Mutating a nanobody against a Tindallia thioredoxin

The target was a thioredoxin from Tindallia, a member of a family of small redox proteins.

Target sequence: MIKINTMKMWEACIEKQRIAMLYIGVTSCNVCHAMKPKIEKEMEKDPKVGIFEVNLDEIPEISGKHLVFAVPTLILFCQGKEIYRASRFIDIKELGMRLKVEVER

Starting nanobody, numbered sequentially rather than by an antibody scheme: QVQLVETGGGSVQAGDSLTLSCAASERIDSLPFIGWYRQVPGKEREPVAALVWSTDEANYADSVEGRFTISRDNAKNTMYLRMSSLKPEDTAVYYCAALFRGSAGKIEFYWGQGTQVTVSS

Folding the sequences together gives this model.
Amino acid sequence: MIKINTMKMWEACIEKQRIAMLYIGVTSCNVCHAMKPKIEKEMEKDPKVGIFEVNLDEIPEISGKHLVFAVPTLILFCQGKEIYRASRFIDIKELGMRLKVEVER
Amino acid sequence: QVQLVETGGGSVQAGDSLTLSCAASERIDSLPFIGWYRQVPGKEREPVAALVWSTDEANYADSVEGRFTISRDNAKNTMYLRMSSLKPEDTAVYYCAALFRGSAGKIEFYWGQGTQVTVSS
């Protein structure tokens, strides 16, 4: 995953990607750390999807921008518009199925 | 520890307005942001609105944009959600939520206990 360090960097990245995934966590979140390698493994199947991560300890503004009230949160964007999200319990199979639909379009 | 208390819920008719309040036990100008989500029993939480405290930027879920307004009163340590043109599908338990940065710099989520809003057709 590419680490997002500023809001301006995120705004630029999402504009450049047809399909983007944003993974949102905090440093103290053990579930966030445990889920990350599982999500990365699933994303290997779809190399055209931009995959980004944000730590809210560094950029808390992401929560207000994307209405994030729990971690982990995963959001998929197509052409800058949110098309899918999951919070706390991320279903890897559902994520994979949703991505295949969007990548193949 | 941050405590959040919601008030202002109730039963109203479709088309009515209702204003929810969220009182915080800590100064709200020290929070990165505060907002609202809602939940119908047996369904996933649905984000509603958030306010970035440092900039007053407000963001809304598509389902409520144009109908709901989030605001704050720093002197009262209180956030508000003004809900207008209410629909039966707005029926839910409404929770306020906040991100708090503790003394160790750690971000933690806090949630209130909820207030019921019921909209009859």

The site on the target comprised a helical stretch from Pro60 to Lys65, loops carrying Val26 to Ser28, Leu56, Asp57 and Leu67 to Val71, and nearby Arg85 and Arg88. All structures were computed, and every verdict on binding came from a prediction about the interface, not a measurement. Mutations were always in the nanobody, and each trial was compared with the current lead, initially the starting design.

Trial 1. Phe33Trp/Gly35Ser, in CDR1, lowered predicted affinity. Phe33 had rested against target Ser63 and Gly64, while Gly35 grazed target Phe69. Both replacements added bulk and may have crowded this surface, but the variant could not be placed reliably.

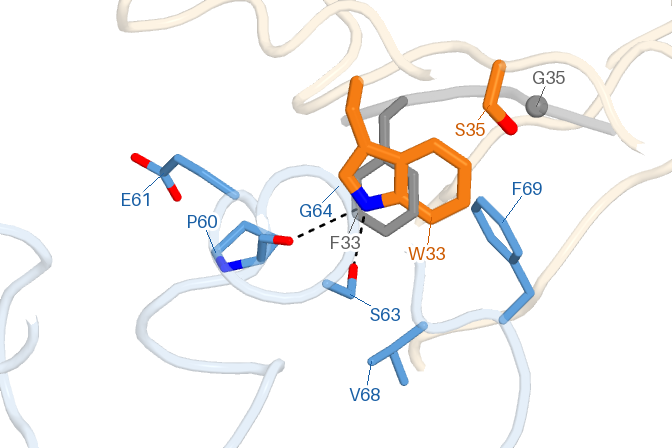
Phe33Trp/Gly35Ser near target Ser63, Gly64 and Phe69, with old side chains gray, new ones orange and target residues blue. Here and below, any dashes link polar atoms that lie close in one sampled model; the text counts only contacts that most of the models share.

Trial 2. Leu99Asn/Gly105Met, in CDR3, came out behind in the prediction. Leu99 had brushed target Leu56, Pro60 and Ser63; Asn99 hydrogen-bonded to Ser63. Met105, like the glycine, hardly reached target Asp57. Framework Trp111 traded its hydrogen bond to the backbone of target Phe69 for packing, a change the new polar contact perhaps could not offset.

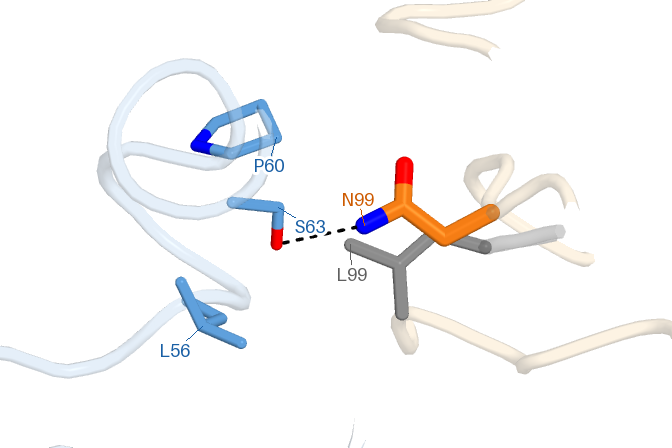
Leu99Asn beside target Leu56, Pro60 and Ser63.

Trial 3. Phe33Tyr/Phe109Trp was computed to be unfavorable. Tyr33 kept the old contacts and added target Phe69. In CDR3, Phe109 had nestled against target Leu56, Phe69, Ala70 and Val71, whereas Trp109 met only Val68 and Phe69. Binder Trp111 also lost its hydrogen bond, suggesting that the larger ring sat poorly in this nonpolar patch.

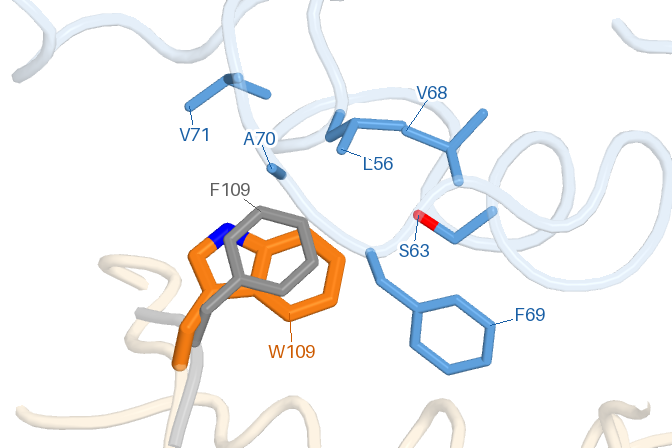
Phe109Trp among target Leu56, Val68, Phe69, Ala70 and Val71.

Trial 4. Arg101Phe/Phe109Tyr, in CDR3, brought a predicted loss. Arg101 had donated a hydrogen bond to the backbone of target Asp57, which a phenyl ring cannot do, and Phe101 found no stable partner. Tyr109 kept target Phe69 and Ala70 but left Leu56 and Val71, possibly because its hydroxyl was awkward to bury. Binder Trp111's hydrogen bond disappeared again.

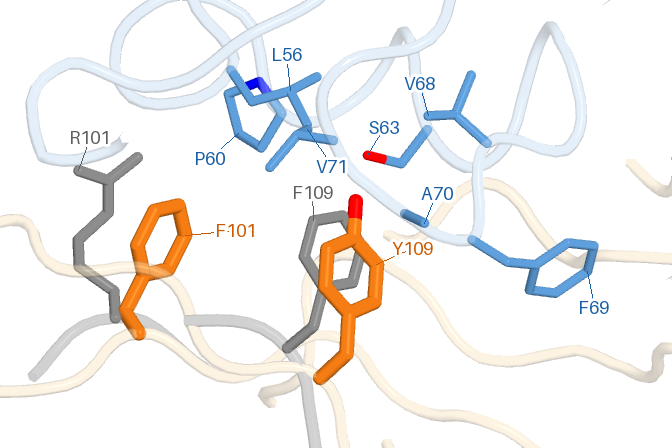
Phe109Tyr/Arg101Phe near target Leu56, Phe69, Ala70 and Val71.

Trial 5. With Arg101Tyr/Phe109Ile, predicted affinity was far lower, and no dependable binding mode emerged. The pair removed the arginine that reached target Asp57 and swapped a flat ring for a branched side chain at the nonpolar patch. Either could have been responsible.

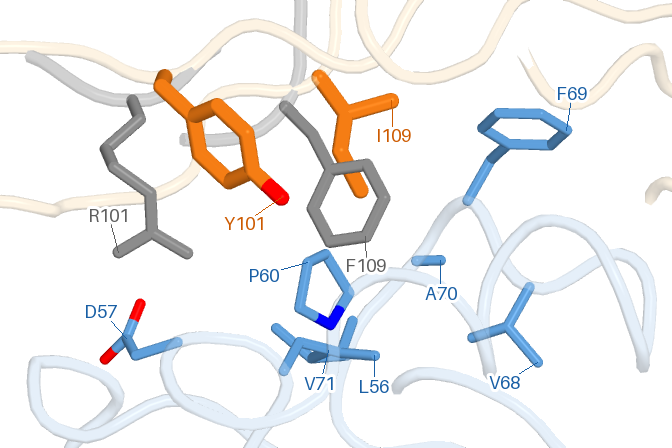
Phe109Ile/Arg101Tyr near target Leu56, Asp57 and Phe69.

Trial 6. Ile34Met/Ile107Ala produced a predicted gain and became the current lead. CDR1 position 34 had no lasting target contact before or after. In CDR3, Ala107 gave up isoleucine's packing against target Val26, Leu56 and Asp57 but retained the backbone hydrogen bond to Asp57. Binder Leu99, Phe109 and Trp111 gained contacts with target Leu56, Val68 and Ala70, respectively. The smaller residue may have let its neighbors settle, although Met34 could also have contributed.

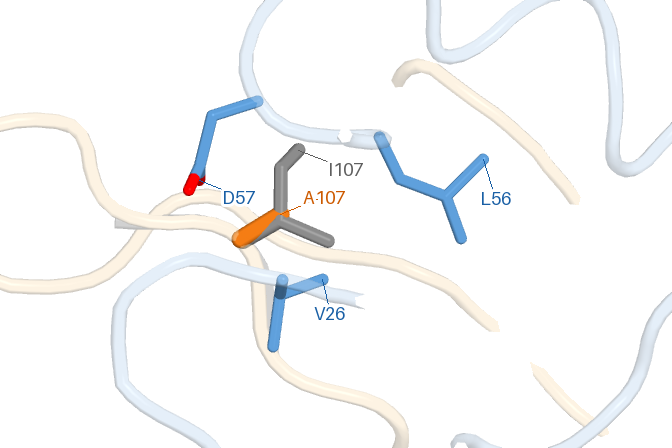
Ile107Ala beside target Val26, Leu56 and Asp57.

Trial 7. Ser54Gly/Gly105Ser was inferior by the score. In CDR2, Gly54 lost the serine's faint touch on target Glu61, while Ser105 remained marginal to target Asp57. Binder Trp53 picked up target Pro60 and Glu61, but binder Ala50 and Val52 left target Gly64. A more flexible CDR2 may have seated differently on the helix.

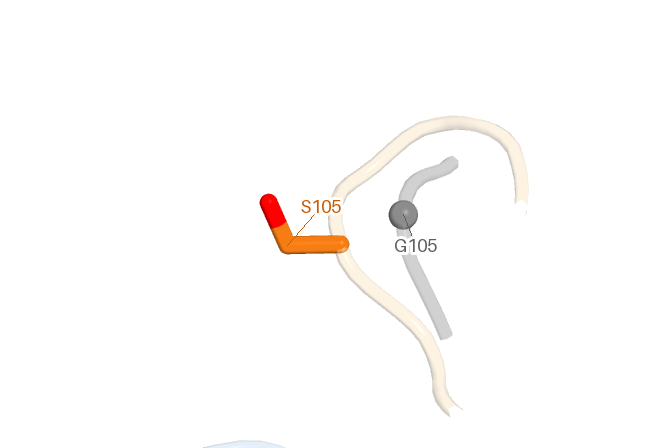
Gly105Ser, with no target residue close enough to draw.

Trial 8. Gly35Ser/Phe109Pro gave a large predicted loss. Phe109 had by then spanned target Leu56 and Val68 through Val71, a surface that compact, backbone-constraining proline was unlikely to cover. Ser35 added bulk near target Phe69. No trustworthy complex was obtained to test these explanations.

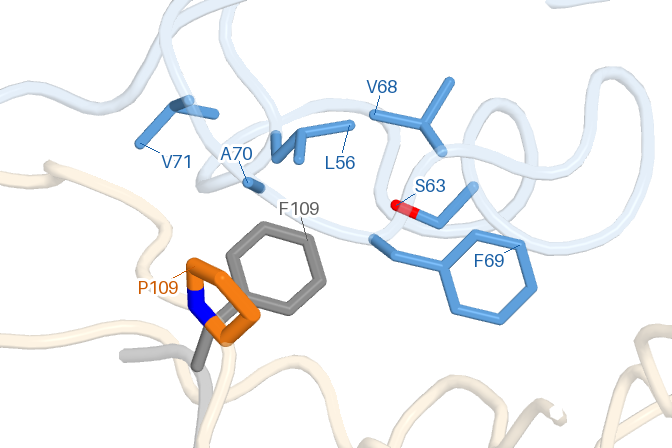
Phe109Pro laid onto the earlier design's pose, near target Leu56 and Val68 to Val71.

Trial 9. Gly35Pro/Val52Pro came out far behind in the prediction. Gly35 had lain near target Phe69, and CDR2 Val52 against target Glu61, Gly64 and Lys65. Proline removes a backbone hydrogen-bond donor and may have distorted the nanobody, whose placement became uncertain.

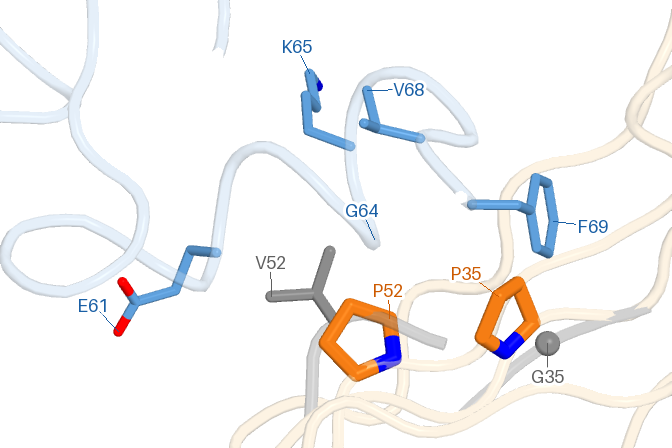
Val52Pro/Gly35Pro laid onto the earlier design's pose, near target Glu61, Gly64, Lys65 and Phe69.

Trial 10. Phe33Val/Lys106Tyr raised predicted affinity and was carried forward. Val33 kept target Ser63 and Gly64 but released Phe69, which binder Ala50 now contacted. In CDR3, Lys106 had only skimmed target Thr27, Ser28 and Asp57, whereas Tyr106 packed against Thr27. A better fit at either position may have outweighed the lost salt bridge between binder Glu57 and target Lys65.

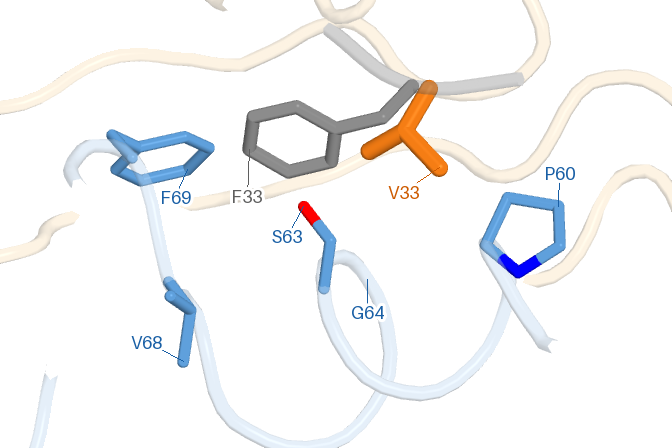
Phe33Val near target Ser63, Gly64 and Phe69.

Trial 11. Pro32Leu/Phe100Ala was superior by the score and became the current lead. CDR1 Leu32 leaned on target Pro60, as the proline had, and CDR3 position 100 made no steady contact in either form. Elsewhere, binder Arg101 gained a salt bridge to target Asp57, and binder Val52 exchanged target Gly64 for Glu61. The benefit was plausibly indirect, through loop positioning.

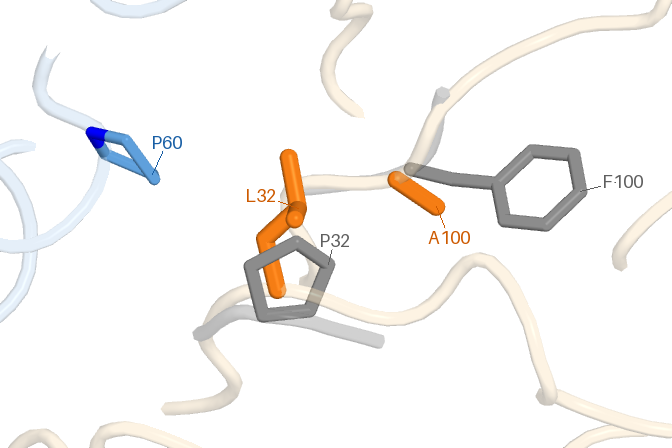
Pro32Leu/Phe100Ala with target Pro60.

Trial 12. Val33Asn/Tyr106Asn was computed to be strongly unfavorable. Where Val33 had touched only target Ser63, Asn33 added Gly64, Phe69 and a hydrogen bond to the Pro60 backbone. Asn106, however, abandoned target Thr27, binder Leu99 left target Leu56, and binder Arg101 lost its salt bridge. The new bond may not have repaid these losses and the cost of stripping water from an amide.

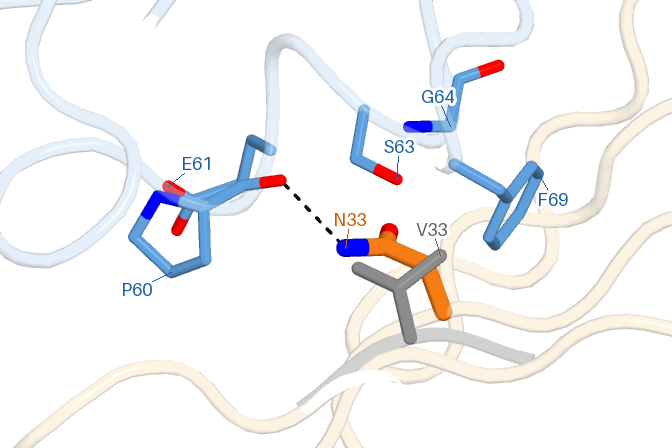
Val33Asn near target Pro60, Ser63, Gly64 and Phe69.

Trial 13. Leu32Asn/Tyr106Arg lowered predicted affinity. Asn32 still met target Pro60, and Arg106 still met target Thr27. Binder Pro47 and Val52 lost target Phe69 and Glu61, respectively, but other contacts formed, so the interface offered no clear explanation.

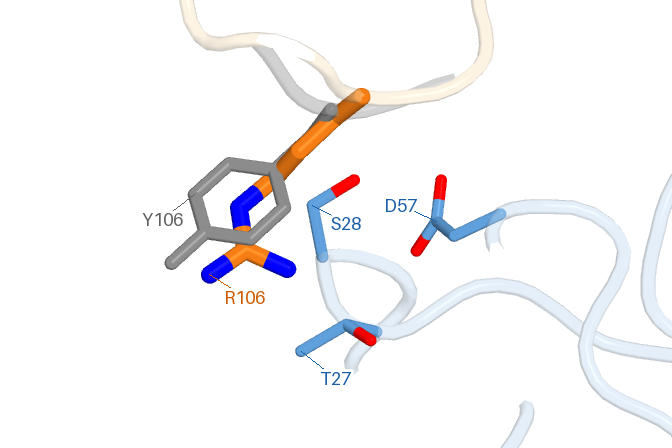
Tyr106Arg near target Thr27, Ser28 and Asp57.

Trial 14. Val33Pro/Tyr106Phe resulted in a large predicted loss. Pro33 added target Pro60 to its Ser63 contact, and Phe106 added target Asp57 to Thr27. Yet binder Arg101's salt bridge vanished, and binder Phe109 left target Val68. Proline may have reshaped CDR1, or the ring without its hydroxyl may have disturbed the surroundings of Asp57.

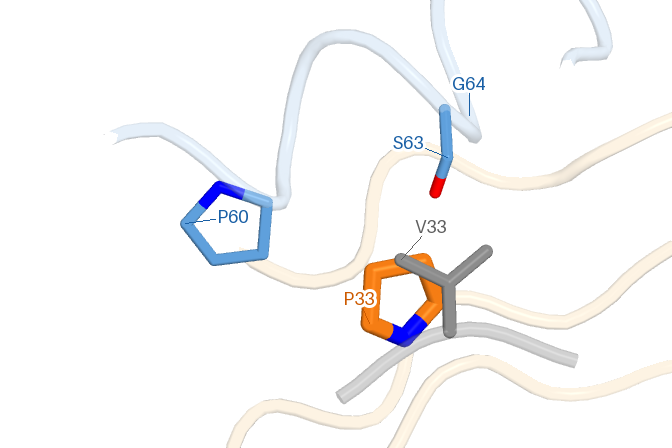
Val33Pro beside target Pro60, Ser63 and Gly64.

Trial 15. Leu32Asn/Val52Thr left predicted affinity about unchanged and was not adopted. Asn32 preserved the contact with target Pro60, and Thr52, shaped much like valine, preserved that with target Glu61. Both positions seemed to tolerate polarity. This cast suspicion on Arg106 in trial 13, without isolating it.

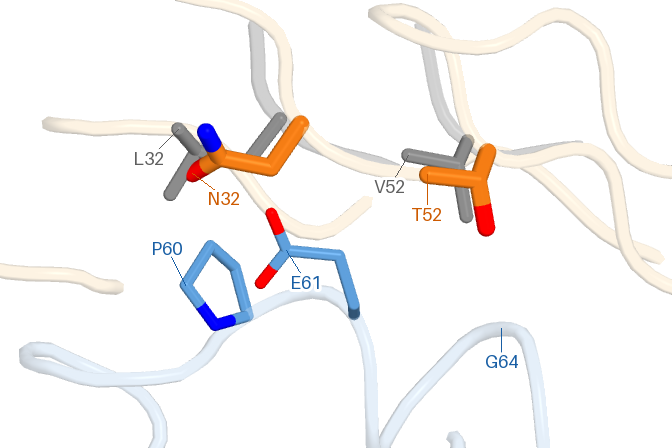
Val52Thr/Leu32Asn near target Pro60, Glu61 and Gly64.

Trial 16. Asn59Tyr/Arg101Tyr fell far behind in the prediction. In CDR2, Tyr59 still lay against target Gly64 and Lys65 but lacked asparagine's hydrogen bond to the Gly64 backbone. Tyr101 contacted target Val26 and Ser28 and hydrogen-bonded to Asp57, but being neutral could not replace the salt bridge. The nanobody shifted, suggesting that the original polar contacts had helped position it.

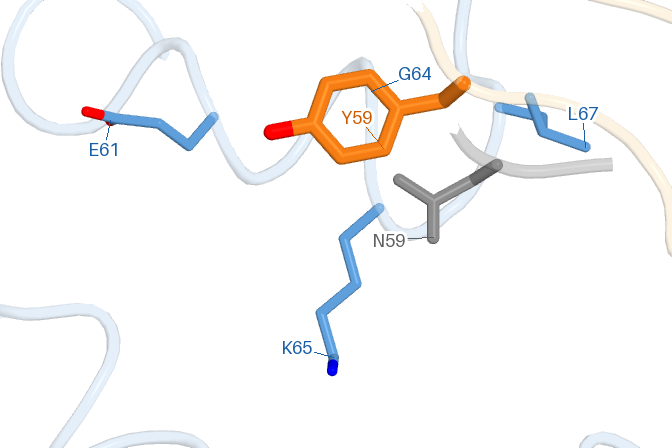
Asn59Tyr near target Gly64, Lys65 and Leu67.

Trial 17. Arg101His/Phe109Met was markedly inferior by the score. Shorter, mostly neutral His101 hydrogen-bonded to target Asp57 without a salt bridge. Met109 touched target Ala70 and Arg88, giving up Leu56, Val68, Phe69 and Val71, and the nanobody moved. A flexible chain was probably a poor substitute for the ring, although the two effects could not be separated.

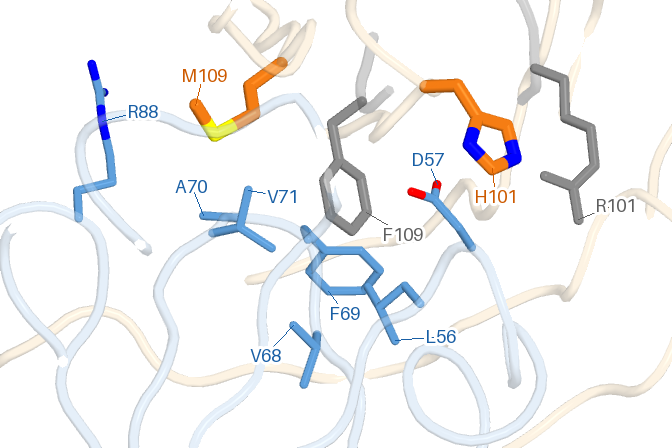
Phe109Met/Arg101His near target Leu56, Asp57, Ala70 and Arg88.

Trial 18. For Ala50Lys/Asn59Gln, in CDR2, predicted affinity dropped sharply, and no reliable complex was found. Ala50 had fitted against target Gly64 and Phe69, where a long, charged lysine probably lacked room. Glutamine's extra length may also have spoiled the hydrogen bond to the Gly64 backbone.

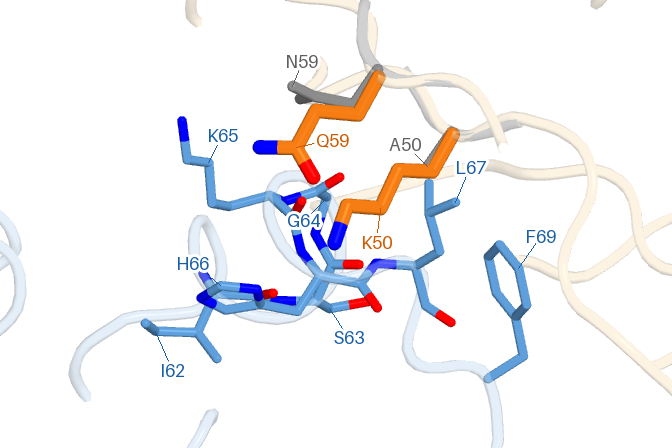
Ala50Lys/Asn59Gln laid onto the earlier design's pose, near target Gly64, Lys65 and Phe69.

The best design overall came from trial 11 and carried Pro32Leu/Phe33Val/Ile34Met/Phe100Ala/Lys106Tyr/Ile107Ala. Its predicted affinity was far higher than the starting design's, and its interface was modelled with confidence.

Final sequence: QVQLVETGGGSVQAGDSLTLSCAASERIDSLLVMGWYRQVPGKEREPVAALVWSTDEANYADSVEGRFTISRDNAKNTMYLRMSSLKPEDTAVYYCAALARGSAGYAEFYWGQGTQVTVSS

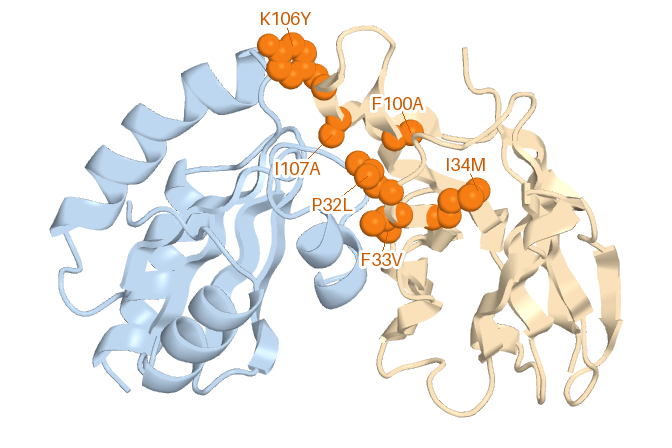
The final complex, with the target pale blue, the binder pale orange and side chains that differ from the start as orange spheres.

Because mutations came in pairs, the preferences at single positions remained inferences. The predictions favored Phe109 on the target's nonpolar patch of Leu56 and Val68 to Val71, with binder Leu99 alongside and Trp111 bonded to the Phe69 backbone. They also favored a long, positive Arg101 at target Asp57, and the short amide of Asn59 at the target's Gly64 backbone. Around these binder anchors, the preferred side chains were compact Val33 against the helix, small Gly35 and Ala50 near target Phe69, Ala107 bonding to Asp57 through its backbone, and Tyr106 against target Thr27. Binder positions 32 and 52 tolerated modest polar residues.

The changes to avoid, by these predictions, were replacing Phe109 or Arg101, enlarging positions 35, 50 or 59, and introducing proline at 33, 35, 52 or 109. New hydrogen bonds or extra packing did not improve the prediction when they came at the expense of the anchoring contacts.